Substitutions in a nanobody against a bacterial DUF3990 domain-containing protein

Target sequence: MYSNLPNFVLGFHGCDKAVAERILLHEDKMRSSDNDYDWLGPGIYFWENNPQRAIDYAQMLRDYPNRSRKPIIEPASLGAIIDLGHCLNLLEQSSLDVLRRGYEILKIKLNNLNTPMPENKYGFGNESKDLLRRYLDCAVIQAVHEYNKETGQKPYDSVRGVFFEGRDLYPGAGFKEKNHIQICVINPNCIKGYFKPTEPIEGFDIP

Starting nanobody, numbered sequentially along the chain: QVQLQESGGGLVQPGGSLRLSCAASGTTVFINTMGWYRQAPGKERELVASISLLGITKYAESVEGRFTISRDNVKNTLYLQMNSLKPEDTAMYYCRDERRGSWGQGTQVTVSS

Here is the predicted structure of the unmutated complex.
């Protein structure tokens, strides 16, 4: 039981339809992402409130199968009900301060080891202008987690951030075409349940 | 894909020294927790040493003070300096990326008494 009114968010994951169906039947589990360039660190990734972006990503993985562990035959979006818990929420200044301190700690430690900082890199291949491979950001997030562990601080359950992706929305815009929010779930108990997103019912407005 | 390749093993007399190397690709040894394990004949594989992102090291009690784990950022290589070797250190030694659970193929260390 909850001691407080829950504050849930909806997360969406793009995958093969068969995988989504097995997870809905409790016959499979969501897989953590653990790449050295995962911008919010290791964990289970979701798009917040954005099932279409999840489907688009699954479609991309079907179209470019060398970027996928397993083939995607039918792209689908799997929904999740998420309690963020103790969240490193990068939309909040206090969390950004934590992240900046993590960077300084990592910098000091790597300097003492004559080790250069990792660098963020643009996407896969030379055609992308998006900063998709976030080696630096991944390392900084992991330094925050390690620092909390070594100092007995409460571990984060999740990390949440805004990703700026795509071309300028219009000439001179500060907005990008594909801006979105991602959630990285570290503590799997944040996920309270999975669901299959419904199709809109004809004759009613979408709120 | 993580690929780990150990080298530097061999035959050495008791009291001698060896330095093991683990050349890595597909992982960055300086920002991931890395470990050295060993497996003696008929025994379970055991942790020998590990080093974390922030440089925190841990050692098995049987090797503490004699072995030193380290990293080289230019070569993306993990090392194990083994001093004051004993016959009990005879084993196949493995490098591991602890985050992904990836193993190398191993290098044999034999300390003859």
């Amino acid at each position: 039981m909850y001691s407080n009114l829950p504050n849930f968010v909806l997360g969406f994951h793009g995958c093969d339809k068969a995988v989504a169906e097995r997870i809905l039947l409790h016959e499979d589990k969501m897989r953590s992402s653990d790449n050295d360039y995962d911008w919010l660190g290791p964990g289970i990734y979701f798009w917040e409130n954005n099932p279409q972006r999840a489907i688009d990503y699954a479609q991309m993985l079907r179209d470019y199968p060398n970027r996928s562990r397993k083939p995607i035959i039918e792209p689908a979006s799997l929904g999740a009900i998420i309690d963020l818990g103790h969240c490193l929420n990068l939309l909040e200044q206090s969390s950004l301060d934590v992240l900046r301190r993590g960077y300084e700690i990592l910098k000091i430690k790597l300097n003492n080891l004559n080790t250069p900082m990792p660098e963020n890199k643009y996407g896969f291949g030379n055609e992308s202008k998006d900063l998709l491979r976030r080696y630096l950001d991944c390392a900084v997030i992991q330094a925050v987690h390690e620092y909390n562990k070594e100092t007995g601080q409460k571990p984060y359950d999740s990390v949440r951030g805004v990703f700026f992706e795509g071309r300028d929305l219009y000439p001179g815009a500060g907005f990008k075409e594909k801006n979105h929010i991602q959630i990285c779930v570290i503590n799997p108990n944040c996920i309270k349940g999975y669901f299959k997103p419904t199709e809109p019912i004809e004759g009613f407005d979408i709120p | 894909q993580v690929q780990l390749q150990e080298s530097g093993g061999g035959l050495v007399q008791p009291g001698g020294s060896l330095r093991l190397s683990c050349a890595a690709s597909g992982t960055t040894v300086f920002i991931n927790t890395m470990g050295w394990y060993r497996q003696a004949p008929g025994k379970e594989r055991e942790l020998v040493a590990s080093i974390s992102l922030l440089g925190i090291t841990k050692y098995a009690e049987s090797v503490e003070g004699r072995f030193t784990i380290s990293r080289d950022n230019v070569k993306n290589t993990l090392y194990l300096q083994m001093n004051s070797l004993k016959p009990e250190d005879t084993a196949m030694y493995y490098c591991r990326d602890e985050r992904r659970g990836s193993w190398g193929q191993g290098t044999q260390v034999t300390v003859s008494s």

All structures and binding outcomes here come from prediction, and none has been measured.

1. Q: Would the F30→R, I31→F, R99→K variant hurt the nanobody's predicted grip on the target? A: Yes, it is expected to weaken binding. The first two substitutions lie in CDR1 and the last in CDR3. Neither the starting design nor the variant can be placed reliably on the target, so no contacts explain the difference. The starting design remains the baseline, the best design so far.

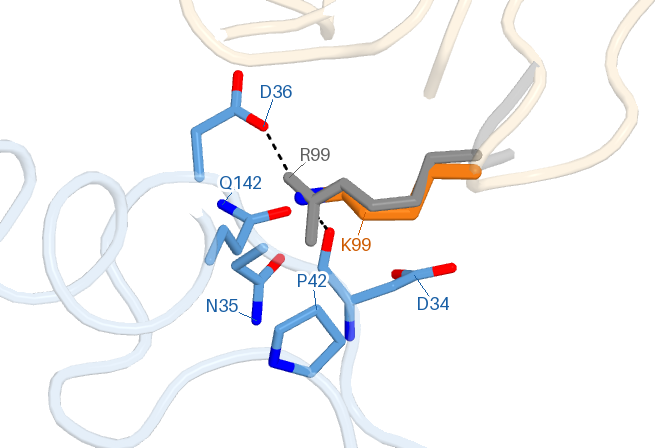
R99→K near target D34, N35, D36, P42 and Q142, with the old side chain gray, the new one orange and target residues blue. Only one of the repeated predictions is pictured each time, with dashes for its possible hydrogen bonds; the text goes by what most predictions agree on, which may be fewer bonds.

2. Q: Does the S52→H, I56→A, R99→Y variant improve predicted binding? A: No, it is a regression. CDR2 gains an imidazole and loses a branched hydrophobic group, while CDR3 trades a positive charge for an aromatic ring. The placement is still uncertain, leaving the cause open, and the baseline stands.

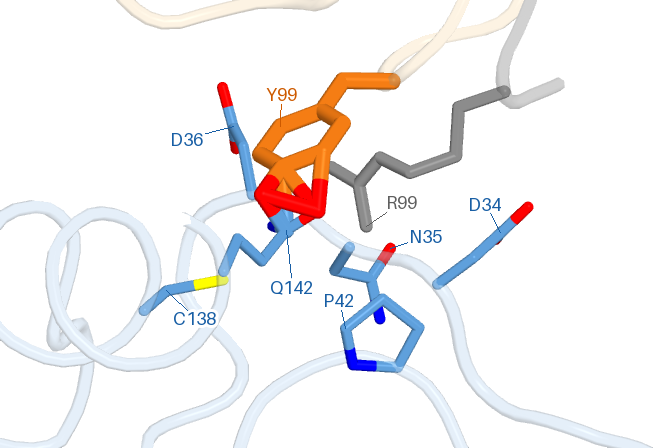
R99→Y near target D34, D36, P42, C138 and Q142.

3. Q: With I31→M, S52→T and G55→T, is predicted binding increased, decreased or unchanged? A: Increased. A credible pose now emerges. In CDR1, M31 lies against target D36, Y135 and A139, where its flexible chain may fit well. In CDR2, T52 touches and hydrogen-bonds to target E146, and T55 meets target L113, offering a side chain where glycine had none. The credit cannot be divided, and all three substitutions enter the baseline.

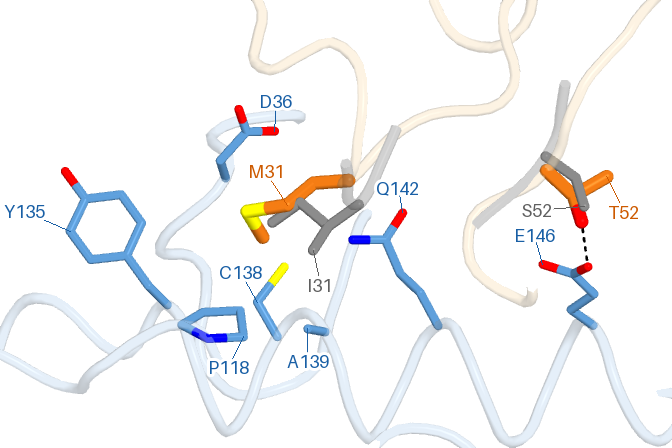
I31→M and S52→T with target D36, Y135, A139 and E146.

4. Q: Would the T27→I, F30→I variant be preferred over the baseline? A: Yes, it is predicted to bind far better. The local contacts hardly explain why: binder position 27 still only grazes target D36, and I30 rests on target T115 and P118 as F30 did. Elsewhere, binder T55 reaches target K109, and binder R99 gives up target D34 for a hydrogen bond to target Q142. Binder L53 loses its backbone hydrogen bond to target E146. The isoleucines may reseat the loops, and both are carried forward.

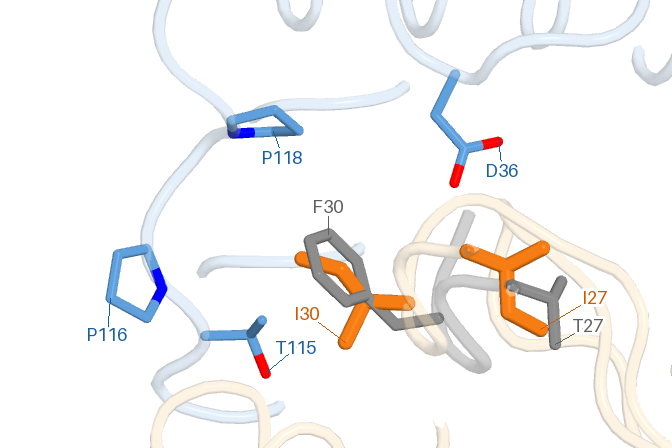
F30→I and T27→I with target D36, T115, P116 and P118.

5. Q: Would I30→V, T55→S and R100→H loosen the predicted hold on the target? A: Yes, severely. No reliable pose survives. In the baseline, CDR3's R100 forms salt bridges with target D34 and D36, which a shorter, mostly neutral histidine is unlikely to reproduce. The other substitutions each remove a carbon from a contact: binder I30 against target T115 and P118, and binder T55 against target K109 and L113. Any of these losses could matter.

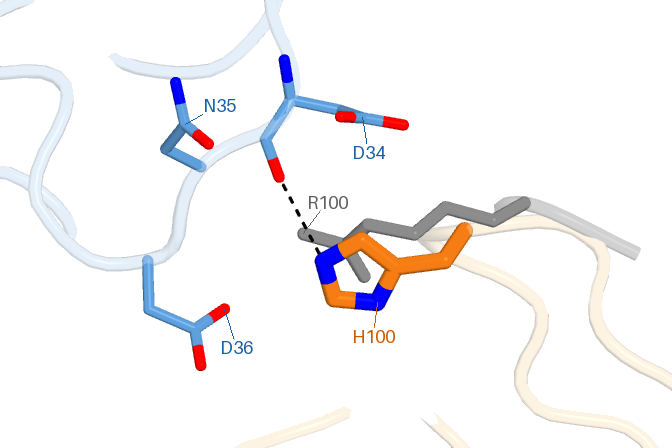
R100→H beside target D34, N35 and D36.

6. Q: Is the I30→F, T52→N, R99→T variant an improvement in modelled binding? A: No, a large regression. The nanobody no longer settles on the target. Binder R99 had a salt bridge to target D36 and contacts with P42 and Q142, and threonine has neither its charge nor its reach. N52 changes the group facing target E146. F30 was compatible with a pose earlier, but returning to it may undo some of the gain in variant 4.

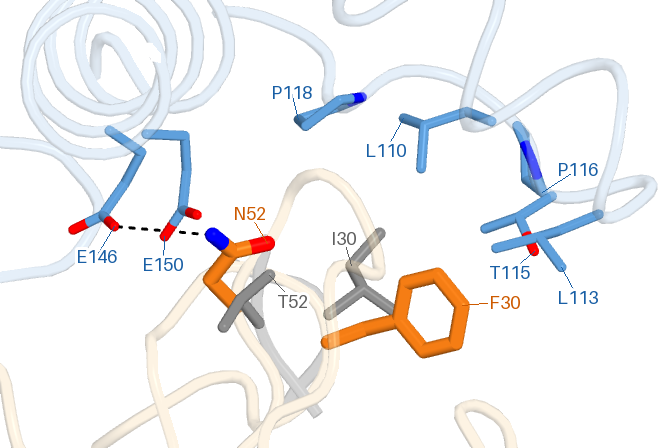
I30→F and T52→N with target T115, P118 and E146.

7. Q: Do I27→H, L53→N and R99→T raise predicted binding, lower it or leave it unchanged? A: They lower it sharply. The pose becomes uncertain. Binder L53 had covered target L106, A139, Q142 and A143, a largely nonpolar helical surface where asparagine's amide would probably be poorly satisfied. R99's salt bridge is removed again, and H27 replaces a residue at the edge of target D36, so the damage cannot be assigned to one position.

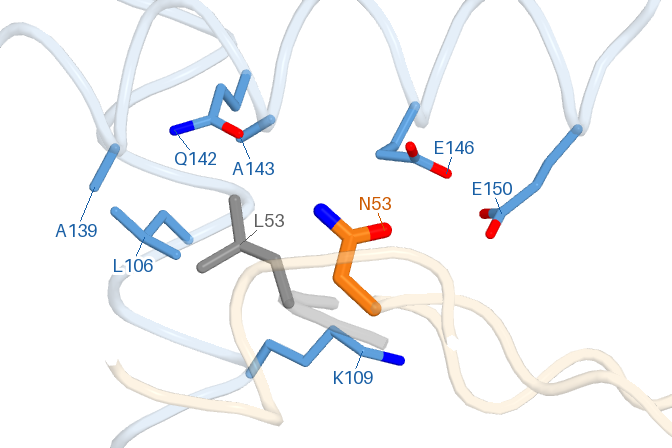
L53→N among target L106, A139, Q142 and A143.

8. Q: Would T52→I with L54→I be favored over the baseline? A: No, the baseline is predicted to bind far better. The variant has no dependable placement. I52 lacks the hydroxyl that threonine offered target E146. Binder L54 had nestled among target I105, L106, A143, E146 and Y147. Isoleucine is similarly hydrophobic but branches closer to the backbone, so it may fit that site poorly.

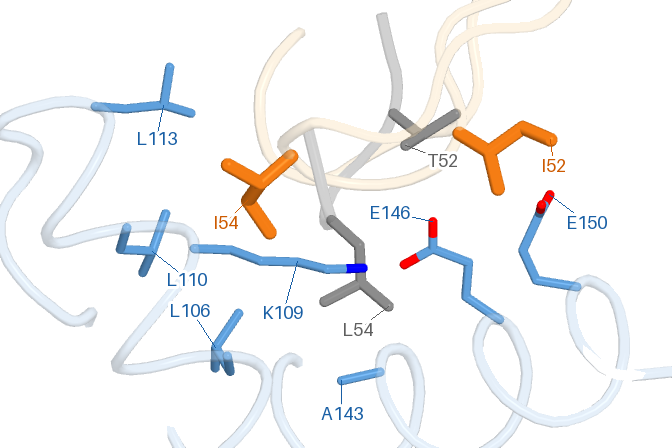
L54→I and T52→I with target L106, A143, E146 and E150.

9. Q: Would the I27→R, I30→Q, T55→M variant weaken the computed interaction? A: Yes, greatly. The pose is lost. CDR1 exchanges both isoleucines for longer polar residues, including the one against target T115 and P118. Arginine might seem a natural partner for nearby target D36, but no such pairing is established. M55 also puts a longer chain where compact threonine met target K109 and L113, possibly crowding that helix.

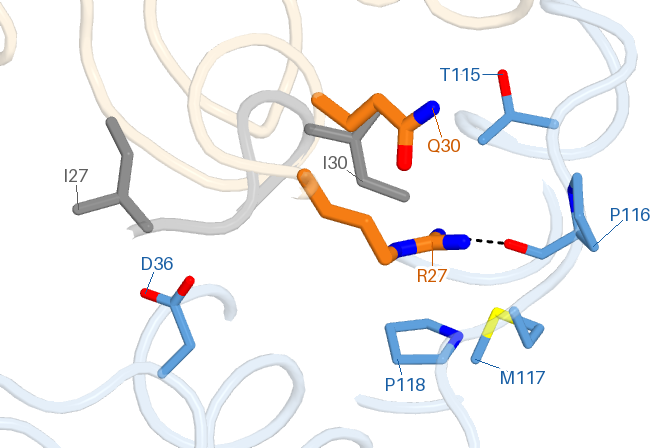
I30→Q and I27→R near target D36, T115 and P118.

10. Q: Does I27→V with I30→L represent an improvement? A: No, predicted binding is about the same. Binder V27 skims target D36 just as isoleucine did. L30 keeps target T115 and P118 and adds L110, with no evident net benefit. These CDR1 positions appear to tolerate some exchange among aliphatic side chains. The baseline keeps its isoleucines.

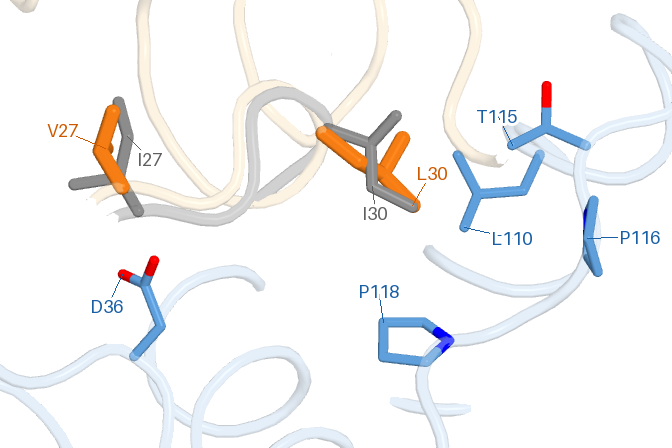
I30→L and I27→V with target D36, L110, T115 and P118.

11. Q: How does predicted binding respond to T52→V and L53→F: up, down or unchanged? A: Down, by a wide margin. The model finds no convincing arrangement. Valine preserves binder T52's shape but cannot donate its hydrogen bond to target E146. Phenylalanine keeps position 53 hydrophobic, yet its rigid ring may be too bulky for leucine's place between target L106 and A143. Either or both could be responsible.

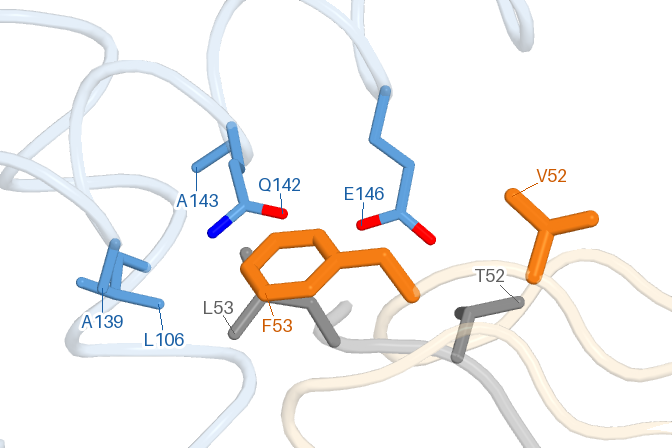
L53→F and T52→V with target L106, A139, Q142, A143 and E146.

12. Q: Would the T28→V, I56→K variant be preferred for engaging the target? A: Yes, it is predicted to bind better. In CDR1, V28 gives up threonine's side-chain hydrogen bond to target D36, keeps the backbone one, and now rests against D36 and Y135. In CDR2, K56 touches target E150 as isoleucine did; the opposite charges may help, though no salt bridge appears. Binder L54 gains target K109, and binder R99 regains a hydrogen bond to the target's D34 backbone. Meanwhile, binder L53 leaves target A139, and binder T52 and L54 lose their hydrogen bonds to target E146, so those bonds seem dispensable. Both substitutions join the baseline.

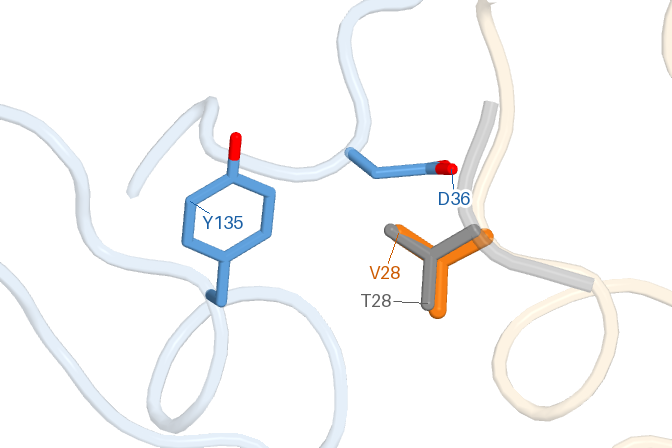
T28→V beside target D36 and Y135.

13. Q: Would T52→Y, T55→F and R100→L hurt the predicted grip? A: Yes, badly. No trustworthy pose remains. Large rings replace the binder's small threonines against target E146, K109 and L113, and may hold CDR2 away from the helices. Leucine also cannot maintain binder R100's salt bridges to target D34 and D36. Crowding and lost charge pairing are both plausible causes.

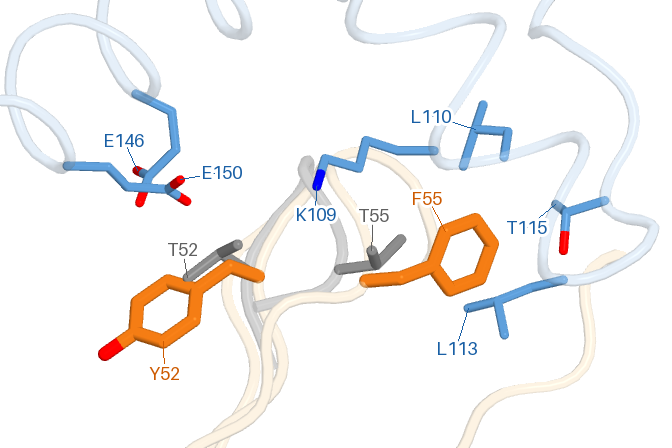
T55→F and T52→Y near target K109, L113 and E146, with the variant laid onto the earlier design's pose.

14. Q: Is the L53→I, L54→I variant a step up in predicted binding? A: No, a large step down. A pose persists, showing what changes. Binder I53 keeps target Q142 and picks up A139, but loses L106 and A143. Binder I54 keeps target A143, E146 and Y147 while losing I105, L106, K109 and E150. A new contact between framework N73 and target T115 does not compensate. Leucine's branching farther from the backbone probably lets this pair span both helices, which suggests that shape matters as well as hydrophobicity.

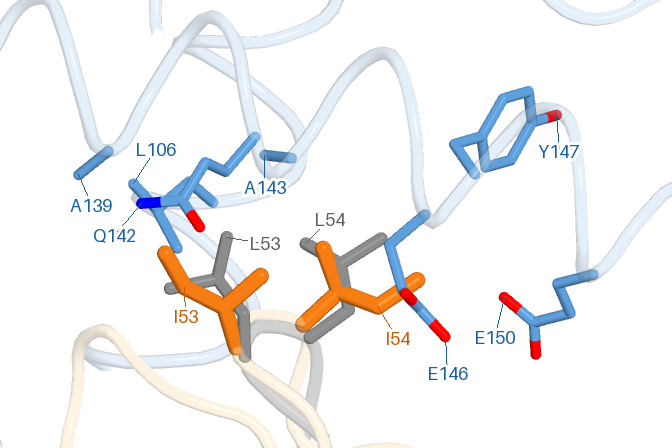
L54→I and L53→I among target L106, A139, Q142, A143, E146 and Y147.

15. Q: With V28→S and L53→F, is computed binding stronger, weaker or unchanged? A: Much weaker. The nanobody shifts on the target. Binder S28 makes no lasting contact where valine held target D36 and Y135. Binder F53 leaves target Q142 and reaches I105, K109 and E146, with a backbone hydrogen bond to K109. Binder I30 moves from target T115 to K109 and L113, and binder M31 trades target D36 and P118 for L106. The ring may find room only by displacing CDR1, though serine's weaker anchoring could also allow the slide.

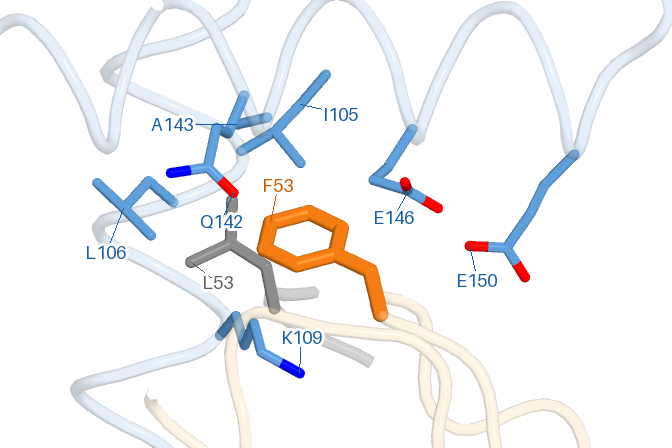
L53→F among target I105, L106, K109, A143 and E146.

16. Q: Would the N32→L, T52→S variant be chosen over the baseline? A: No, the baseline is expected to bind far better. The placement turns unreliable. In CDR1, leucine cannot supply N32's hydrogen bond to target D36 and brings a nonpolar group toward a carboxylate. Serine removes a methyl group from binder T52, which leans on target E146. The two effects cannot be separated.

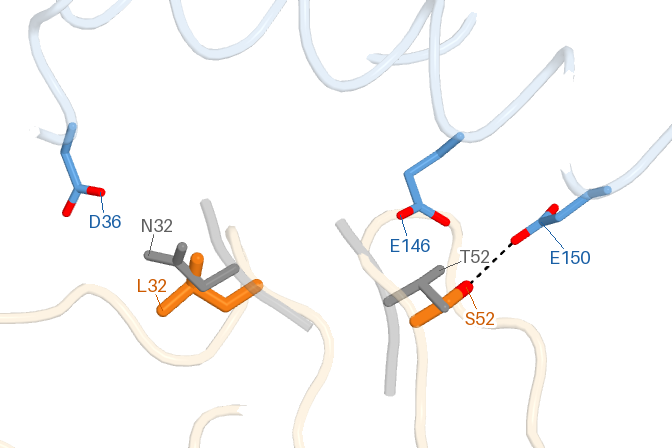
T52→S and N32→L with target D36, E146 and E150.

The best design is variant 12, carrying T27→I, T28→V, F30→I, I31→M, S52→T, G55→T and I56→K. It is predicted to bind far better than the start, with moderate confidence in its interface.

Final nanobody: QVQLQESGGGLVQPGGSLRLSCAASGIVVIMNTMGWYRQAPGKERELVASITLLTKTKYAESVEGRFTISRDNVKNTLYLQMNSLKPEDTAMYYCRDERRGSWGQGTQVTVSS

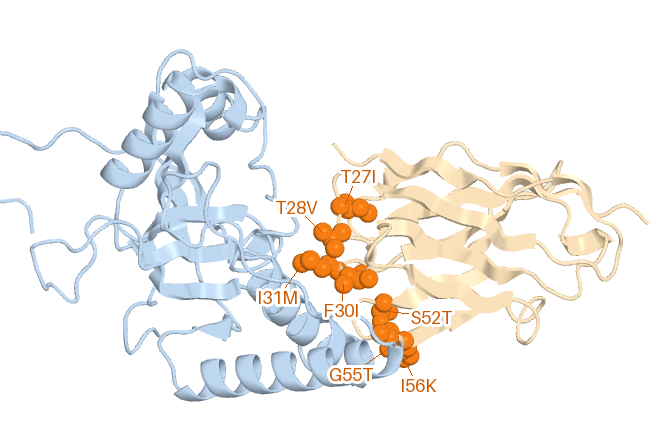
The whole final complex, with the target pale blue, the binder pale orange and side chains that differ from the start as orange spheres.

What does this target want? The predictions favor a binder that serves both its acidic loop and its helical face. At target D34 and D36, they favor the long, positive R99 and R100, with N32 as a hydrogen-bond donor. Nearby, they favor nonpolar CDR1 side chains: V28 against target Y135, M31 against target Y135, C138 and A139, and isoleucine or leucine at 30 against target T115, accompanied by isoleucine or valine at 27.

On the helices, the predictions favor leucine at both 53 and 54, spanning target L106 and A143, flanked by compact T52 and T55, with K56 beside target E150. They argue against removing the CDR3 charges, putting rings at 52, 53 or 55, making the nonpolar contacts polar, or treating isoleucine as equivalent to leucine in CDR2. Because every variant combines substitutions, each single-position preference remains an inference.